# Substitutions in an antibody Fv against an Acaryochloris Nif11 domain protein

The starting design was an antibody Fv modelled against a Nif11 domain-containing protein from Acaryochloris. All structures and outcomes here are computed predictions, not experimental results.

Target sequence: MSSSSLLLSRKDALHILSEERGRSPAHPLDPSLISKWCADLGFASGLQEFDEAQMAQLRAMNQHYFQGGSRIELLEKMRNPKWYQSPN

Starting design: VH: EVQLVESGGGLVQPGGSLRLSCAASGFIFRLADMSWVRQAPGKGPEWVANINFFGGKTHYVDSVKGRFTISRDNAKNSLYLQMNSLRAEDTAVYYCARLIGYFTAFYYWGQGTLVTVSS VL: DIQMTQSPSSLSASVGDRVTVTCRASEFIDNNLNWYQQKPGKAPKVLIYAANKLKSGVPSRFSGSGSGTDFTLTISSLQPEDFATYYCQQDYNNRLTFGQGTKLEIK

Numbering is sequential along each chain. Antibody residues are marked VH or VL; unmarked residues belong to the target.

VH made most of the contacts. CDR-H1 lay along the helix carrying Asp12, His15 and Ile16, CDR-H2 reached Leu6, Leu8 and the region around Glu52, and CDR-H3 touched Glu20, Arg59 and Gln63. VH Arg30, Asp33, Lys57 and Arg98 formed salt bridges with Asp12, Arg59, Glu52 and Glu19, respectively. VL met Phe66, Gln67 and Asn88.

Each mutant was built on and compared with the working design, the best one so far.

## VH Leu31His, VH Phe103Gln and VL Asn32Glu

VH Leu31 packed on Asp12 and Ile16, VH Phe103 lay against Gln63, Ser86 and Pro87, and VL Asn32 grazed Gln67. Predicted affinity declined sharply from that of the working design. The mutant could not be placed reliably on the target. Making two hydrophobic contact residues polar may have been costly, though the added charge could also have contributed.

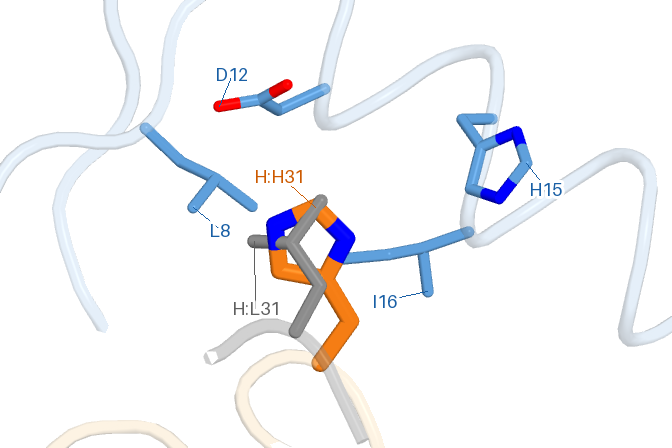
VH Leu31His beside Leu8, Asp12, His15 and Ile16, with the old side chain gray, the new one orange and target residues blue. Each close-up shows one of several predicted models, with close polar atoms joined by dashes; the description keeps to bonds found in a majority of the models.

## VH Phe53Trp and VL Lys53Arg

VH Phe53 rested on Leu8 and Ile16, and VL Lys53 on Phe66. Modelled binding trailed far behind the working design's. No dependable pose emerged. Both replacements were bulkier, so crowding was a possible cause.

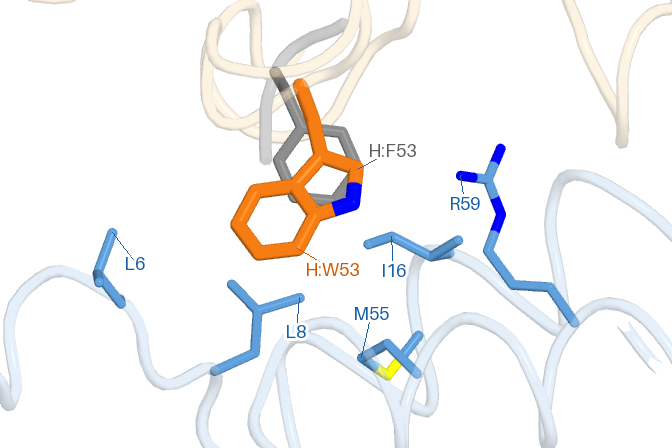
VH Phe53Trp near Leu6, Leu8, Ile16, Met55 and Arg59.

## VL Asn31Tyr and VL Tyr92Arg

VL Asn31 in CDR-L1 packed on Gln67, while VL Tyr92 in CDR-L3 brushed Pro87. The pair was predicted to outperform the working design and was carried forward.

VL Tyr31 covered both Gln63 and Gln67, and VL Arg92 only grazed Gln85. VH Tyr102 and VH Phe103 gained packing on Gln85, although the VH Asp33 salt bridge disappeared. An aromatic ring offers glutamine side chains a broad surface, which may have helped, but neither substitution was tested alone.

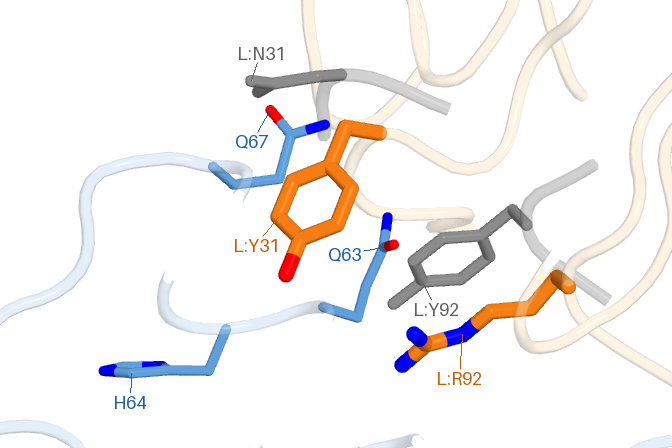
VL Asn31Tyr and VL Tyr92Arg, with Gln63, His64 and Gln67.

## VH Arg30Tyr and VH Tyr102Phe

VH Arg30 formed a salt bridge with Asp12. VH Tyr102 packed on Arg59, Ala60 and Gln85 and hydrogen-bonded to the Gln85 backbone. The predicted advantage went to the working design.

VH Tyr30 hydrogen-bonded to Asp12 but offered no charge. VH Phe102, lacking the hydroxyl, shifted to Glu20, Gln63 and Phe66. Either lost polar interaction could have mattered.

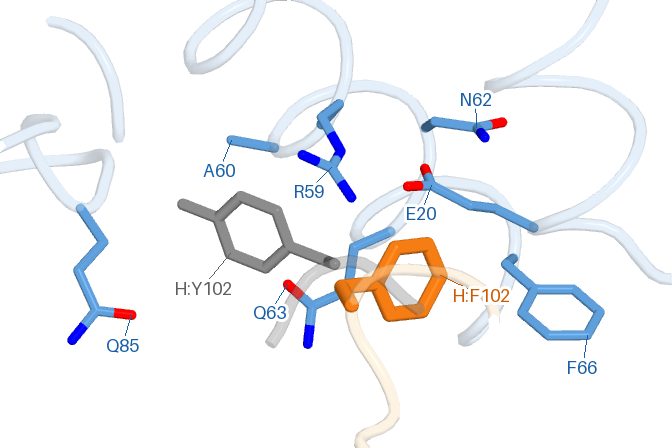
VH Tyr102Phe among Glu20, Arg59, Ala60, Gln63, Phe66 and Gln85.

## VH His59Gln, VH Leu99Met and VH Tyr102Asp

VH His59 grazed Asn88, VH Leu99 had no stable contact, and VH Tyr102 lay against Arg59, Ala60 and Gln85. The mutant's affinity was estimated to be much lower than the working design's.

VH Gln59 and VH Met99 did not engage, and VH Asp102 only brushed Glu20 and Arg59. Losing the ring and placing a negative charge near Glu20 were plausible causes.

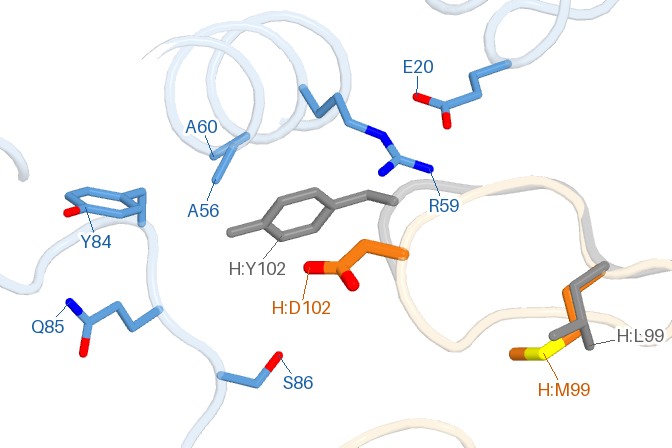
VH Tyr102Asp and VH Leu99Met, with Glu20, Arg59, Ala60 and Gln85.

## VH Arg30Lys and VH Asn52Gln

VH Arg30 paired with Asp12, whereas VH Asn52 had no lasting contact. The modelled interaction was weakened.

VH Lys30 lost hold of Asp12, VH Gln52 barely reached Glu52, and some CDR-H3 contacts with Gln85 went. Charge alone seemed insufficient at VH 30, perhaps because lysine lacks arginine's long reach and forked tip.

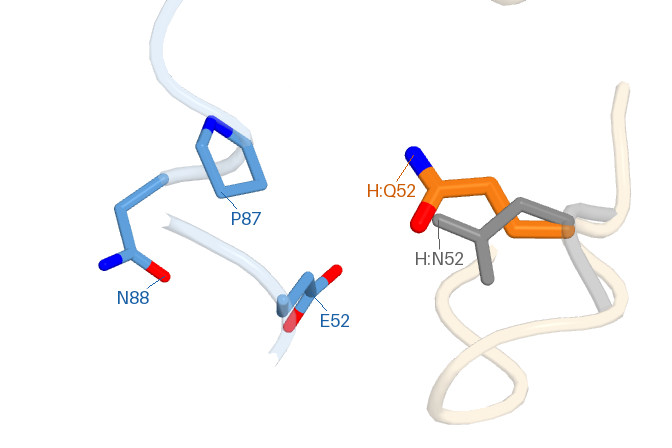
VH Asn52Gln with Glu52, Pro87 and Asn88.

## VH Gly101Thr, VL Tyr49Phe and VL Asn93Tyr

VH Gly101 skimmed Glu20 and Arg59, framework residue VL Tyr49 packed on Phe66, and VL Asn93 made no regular contact. Computed affinity declined.

VH Thr101 hydrogen-bonded to Arg59, VL Phe49 stayed on Phe66, and VL Tyr93 reached Pro87 and Asn88. However, VH Tyr102 and VH Phe103 left Gln85. Replacing the flexible glycine may have reshaped CDR-H3 enough to outweigh the new contacts.

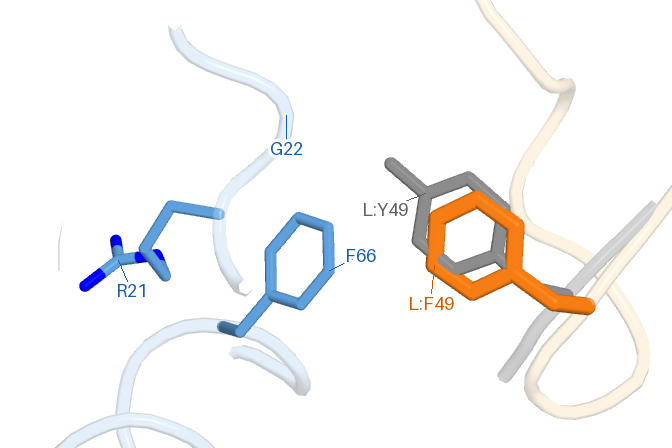
VL Tyr49Phe near Arg21, Gly22 and Phe66.

## VH Gly55Ser, VH Lys57Arg and VL Asn32Gln

VH Gly55 brushed Ser3, VH Lys57 formed a salt bridge with Glu52, and VL Asn32 by now had no consistent contact. Predicted binding surpassed that of the working design, and the mutant took its place.

VH Arg57 kept the salt bridge, packed on Pro87 and Asn88, and hydrogen-bonded to the Asn88 backbone. VH Ser55 lightly touched Leu6 and Glu52, as VL Gln32 did Gln85. Arginine's ability to span the helix and the target's tail was a likely contributor, though not an isolated one.

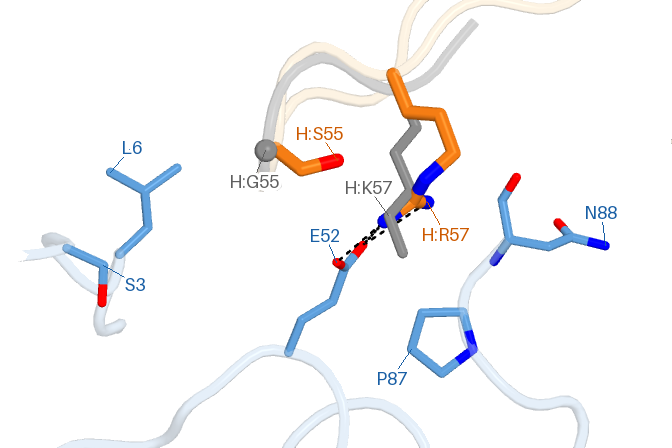
VH Lys57Arg and VH Gly55Ser, with Ser3, Leu6, Glu52, Pro87 and Asn88.

## VH Phe54Thr and VL Tyr31Phe

VH Phe54 nestled among Leu6, Leu7, Leu8, Asp51, Glu52 and Met55, while VL Tyr31 packed on Gln67. The mutant was predicted to underperform the working design by a wide margin.

VH Thr54 hydrogen-bonded to Glu52 and, through its backbone, to Leu6, but packed only on Glu52. VL Phe31 still covered Gln67 and also reached Gln63, so lost hydrophobic packing at VH 54 was the likelier cause.

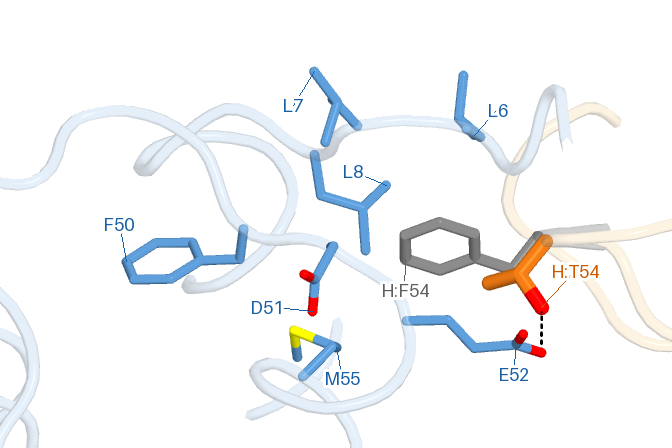
VH Phe54Thr among Leu6, Leu7, Leu8, Asp51, Glu52 and Met55.

## VL Tyr31Trp, VL Lys53His and VL Arg92Pro

VL Tyr31 lay on Gln67, VL Lys53 grazed Phe66 and Gln67, and VL Arg92 grazed Gln85. Predicted binding was roughly a tie, and the working design stayed.

VL Trp31 kept Gln67, VL His53 packed on Phe66, and VL Pro92 lost touch. These positions appeared tolerant, unless gains and losses cancelled.

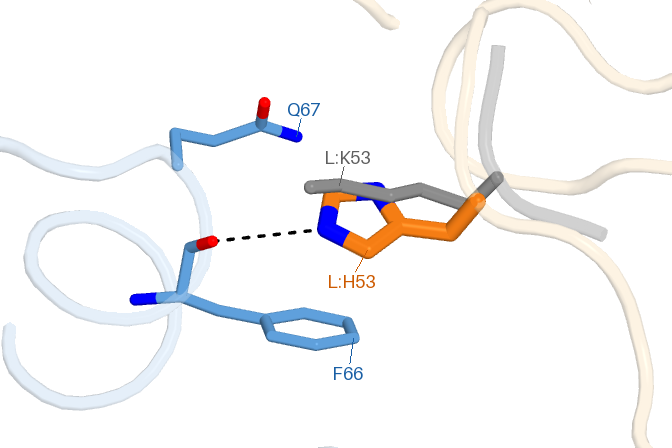
VL Lys53His beside Phe66 and Gln67.

## VH Leu31Phe and VH Ile100Thr

VH Leu31 packed on Asp12 and His15, and VH Ile100 on Glu19. Estimated affinity was far lower than the working design's.

VH Phe31 lay against Leu8, Asp12 and Ile16, while VH Thr100 disengaged. The VH Arg30 salt bridge and the hold of VH Arg57 on Asn88 both disappeared. A larger side chain and a smaller one along the same helix may have shifted the Fv.

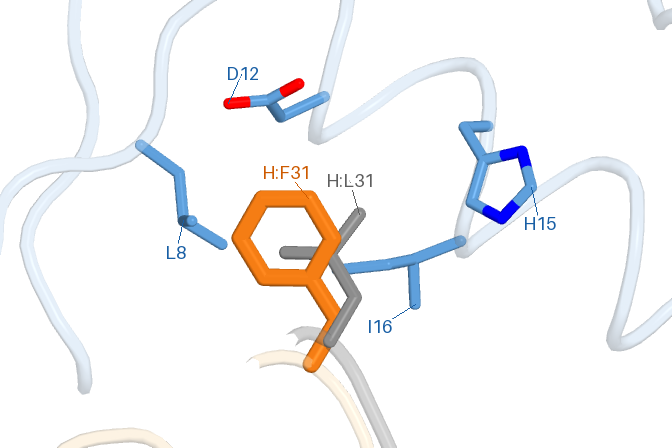
VH Leu31Phe with Leu8, Asp12, His15 and Ile16.

## VH Phe54Val and VH Tyr102Phe

VH Phe54 occupied the pocket by Leu6, Leu8 and Met55. VH Tyr102 packed on Arg59, Ala60, Gln63 and Gln85, bonding to the Gln85 backbone. The predicted interaction was greatly weakened.

VH Val54 packed only on Glu52, VH Phe102 lost Gln85, and VH Arg57 released Asn88. Valine, though hydrophobic, was probably too short to fill the pocket, and the missing hydroxyl may have added to the cost.

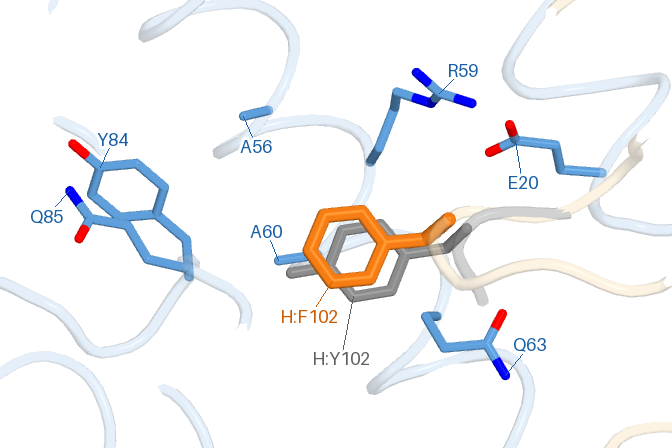
VH Tyr102Phe near Arg59, Ala60, Gln63 and Gln85.

## VH Ile28Thr, VH Phe54Trp and VL Asn94Gln

VH Ile28 packed on His15, VH Phe54 filled its pocket, and VL Asn94 brushed Asn88. Computed affinity showed a steep decline.

VH Trp54 kept most pocket contacts and VL Gln94 hydrogen-bonded to Asn88. However, VH Thr28 and VH Leu31 lost His15, and VH Phe53 lost Ile16. The smaller threonine or the bulkier tryptophan may have loosened the grip on that helix.

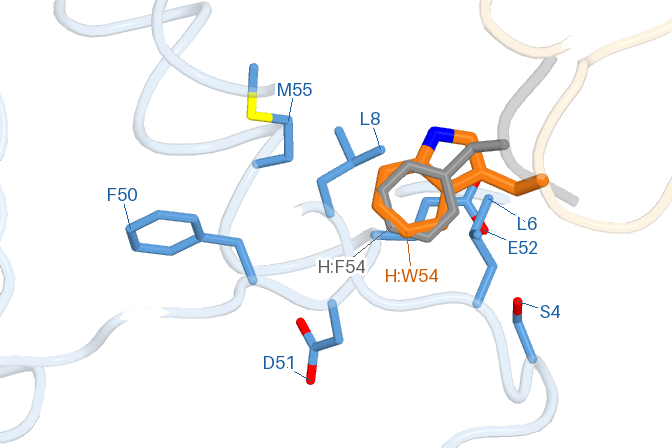
VH Phe54Trp among Leu6, Leu8, Asp51, Glu52 and Met55.

## VH Arg57Gln and VH Tyr102Phe

VH Arg57 linked Glu52 to Pro87 and Asn88, and VH Tyr102 spanned Arg59, Ala60, Gln63 and Gln85. Modelled binding fell well short of the working design's.

Neutral VH Gln57 held no contact, VH Phe102 kept only Gln63, and VH Phe103 lost Gln63 and Gln85. Removing both a salt bridge and the links to the target's tail probably accounted for the drop.

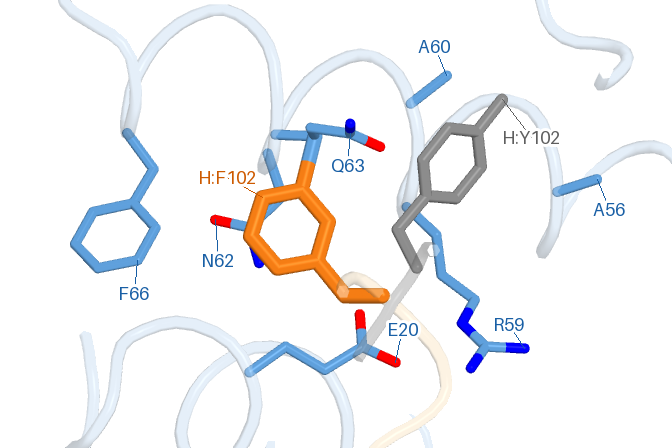
VH Tyr102Phe with Glu20, Arg59, Ala60, Gln63 and Phe66.

## VH Phe103Tyr and VL Asp91Gly

VH Phe103 packed on Gln63 and Gln85, while VL Asp91 had no stable target contact. The mutant was predicted to outperform the working design and replaced it.

VH Tyr103 packed on Gln63 and also hydrogen-bonded to it. VL Gly91 remained out of contact, but VL Gln32 now bonded to Gln85, and VL Asn52 and the VL Ala50 backbone to Gln67. The hydroxyl suited glutamine's amide, and removing the aspartate may have let VL settle closer; their shares could not be separated.

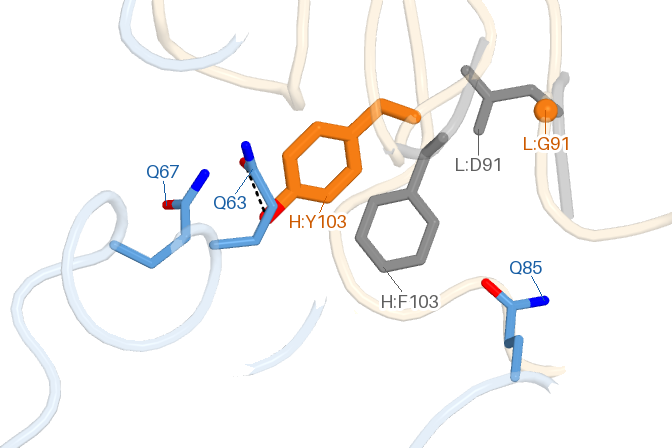
VH Phe103Tyr and VL Asp91Gly, with Gln63, Gln67 and Gln85.

## VL Asp30Ser and VL Asn94Tyr

VL Asp30 did not engage the target, whereas VL Asn94 packed on and hydrogen-bonded to Asn88. The predictions came out about even, leaving the working design in place.

VL Ser30 also stayed clear, and VL Tyr94 merely grazed Asn88. That hydrogen bond, at the very end of the target chain, may have been worth little.

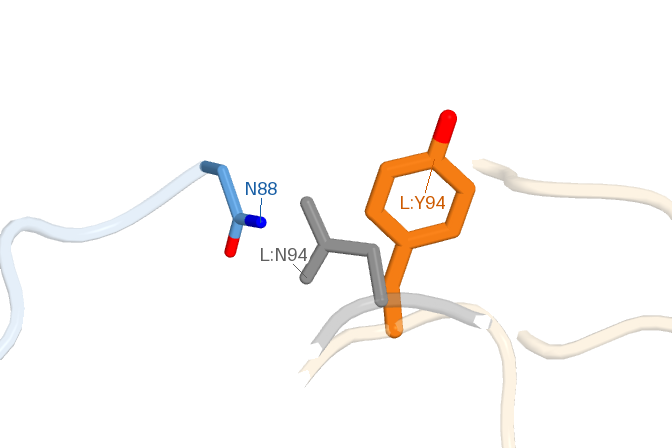
VL Asn94Tyr beside Asn88.

## VH Ser55Gly and VH Tyr102Ala

VH Ser55 brushed Glu52, and VH Tyr102 packed on Arg59, Ala60, Gln63 and Gln85. Affinity was estimated to be lower than the working design's.

VH Gly55 lost contact, VH Ala102 kept only Gln63, and the CDR-L2 hydrogen bonds to Gln67 vanished. Removing the ring probably left a gap that unsettled its surroundings.

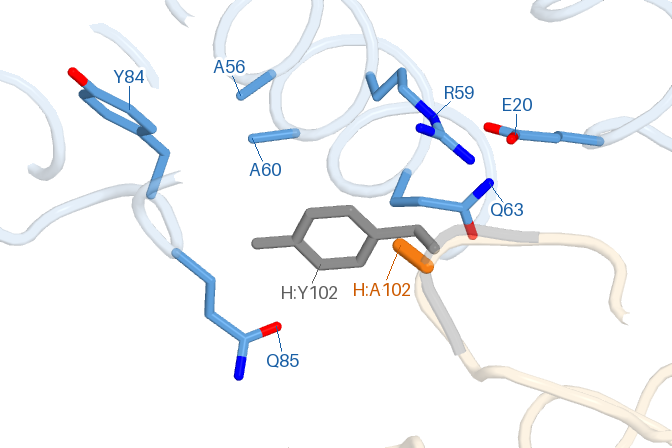
VH Tyr102Ala near Arg59, Ala60, Gln63 and Gln85.

## VH Phe54Tyr and VL Asn52Gln

VH Phe54 packed on Leu6, Leu8, Asp51, Glu52 and Met55, and VL Asn52 hydrogen-bonded to Gln67. The modelled interaction was weakened.

VH Tyr54 kept that packing and added hydrogen bonds to the Phe50 and Asp51 backbones, while VL Gln52 still bonded to Gln67. The contacts did not explain the decline.

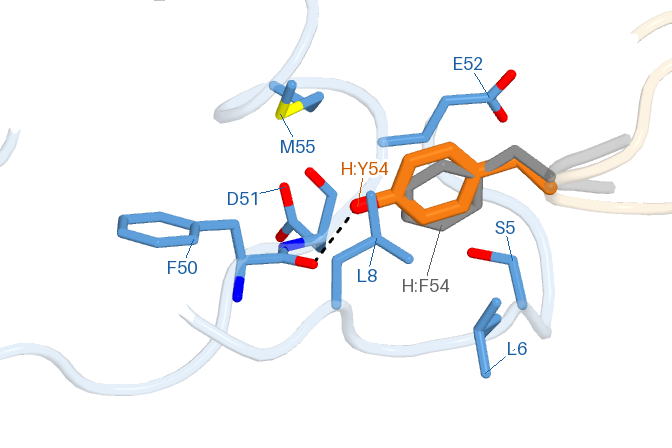
VH Phe54Tyr among Leu6, Leu8, Phe50, Asp51, Glu52 and Met55.

## The final design

The best design overall carried VH Gly55Ser, Lys57Arg and Phe103Tyr, with VL Asn31Tyr, Asn32Gln, Asp91Gly and Tyr92Arg. It was predicted to bind far better than the start, with a confidently modelled interface.

Final design: VH: EVQLVESGGGLVQPGGSLRLSCAASGFIFRLADMSWVRQAPGKGPEWVANINFFSGRTHYVDSVKGRFTISRDNAKNSLYLQMNSLRAEDTAVYYCARLIGYYTAFYYWGQGTLVTVSS VL: DIQMTQSPSSLSASVGDRVTVTCRASEFIDYQLNWYQQKPGKAPKVLIYAANKLKSGVPSRFSGSGSGTDFTLTISSLQPEDFATYYCQQGRNNRLTFGQGTKLEIK

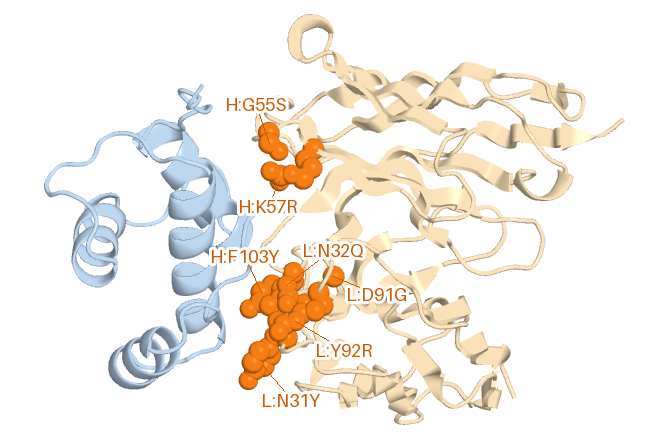
The final complex, with the target pale blue, the Fv pale orange and side chains that differ from the start as orange spheres.

## What the predictions favored against this target

Because substitutions came in groups, preferences at single positions remain inferences. The predictions favored phenylalanine at VH 54, against Leu6, Leu8 and Met55, and tyrosine at VH 102, across Arg59, Ala60, Gln63 and Gln85. Every mutant that changed either fared worse.

The acidic Asp12, Glu19 and Glu52 were met by arginines at VH 30, 98 and 57, although VH 98 was never varied. VH Ile28, Leu31, Phe53 and Ile100 supplied hydrophobic packing along the Asp12 to Glu19 helix. Gln63, Gln67 and Gln85 suited aromatic faces and hydrogen-bonding groups, as in VH Tyr103, VL Tyr31 and VL Gln32.

The predictions argued against shrinking or enlarging VH Phe54, making the hydrophobic contacts polar, replacing the salt-bridging arginines, or accepting new hydrogen bonds at the expense of existing packing.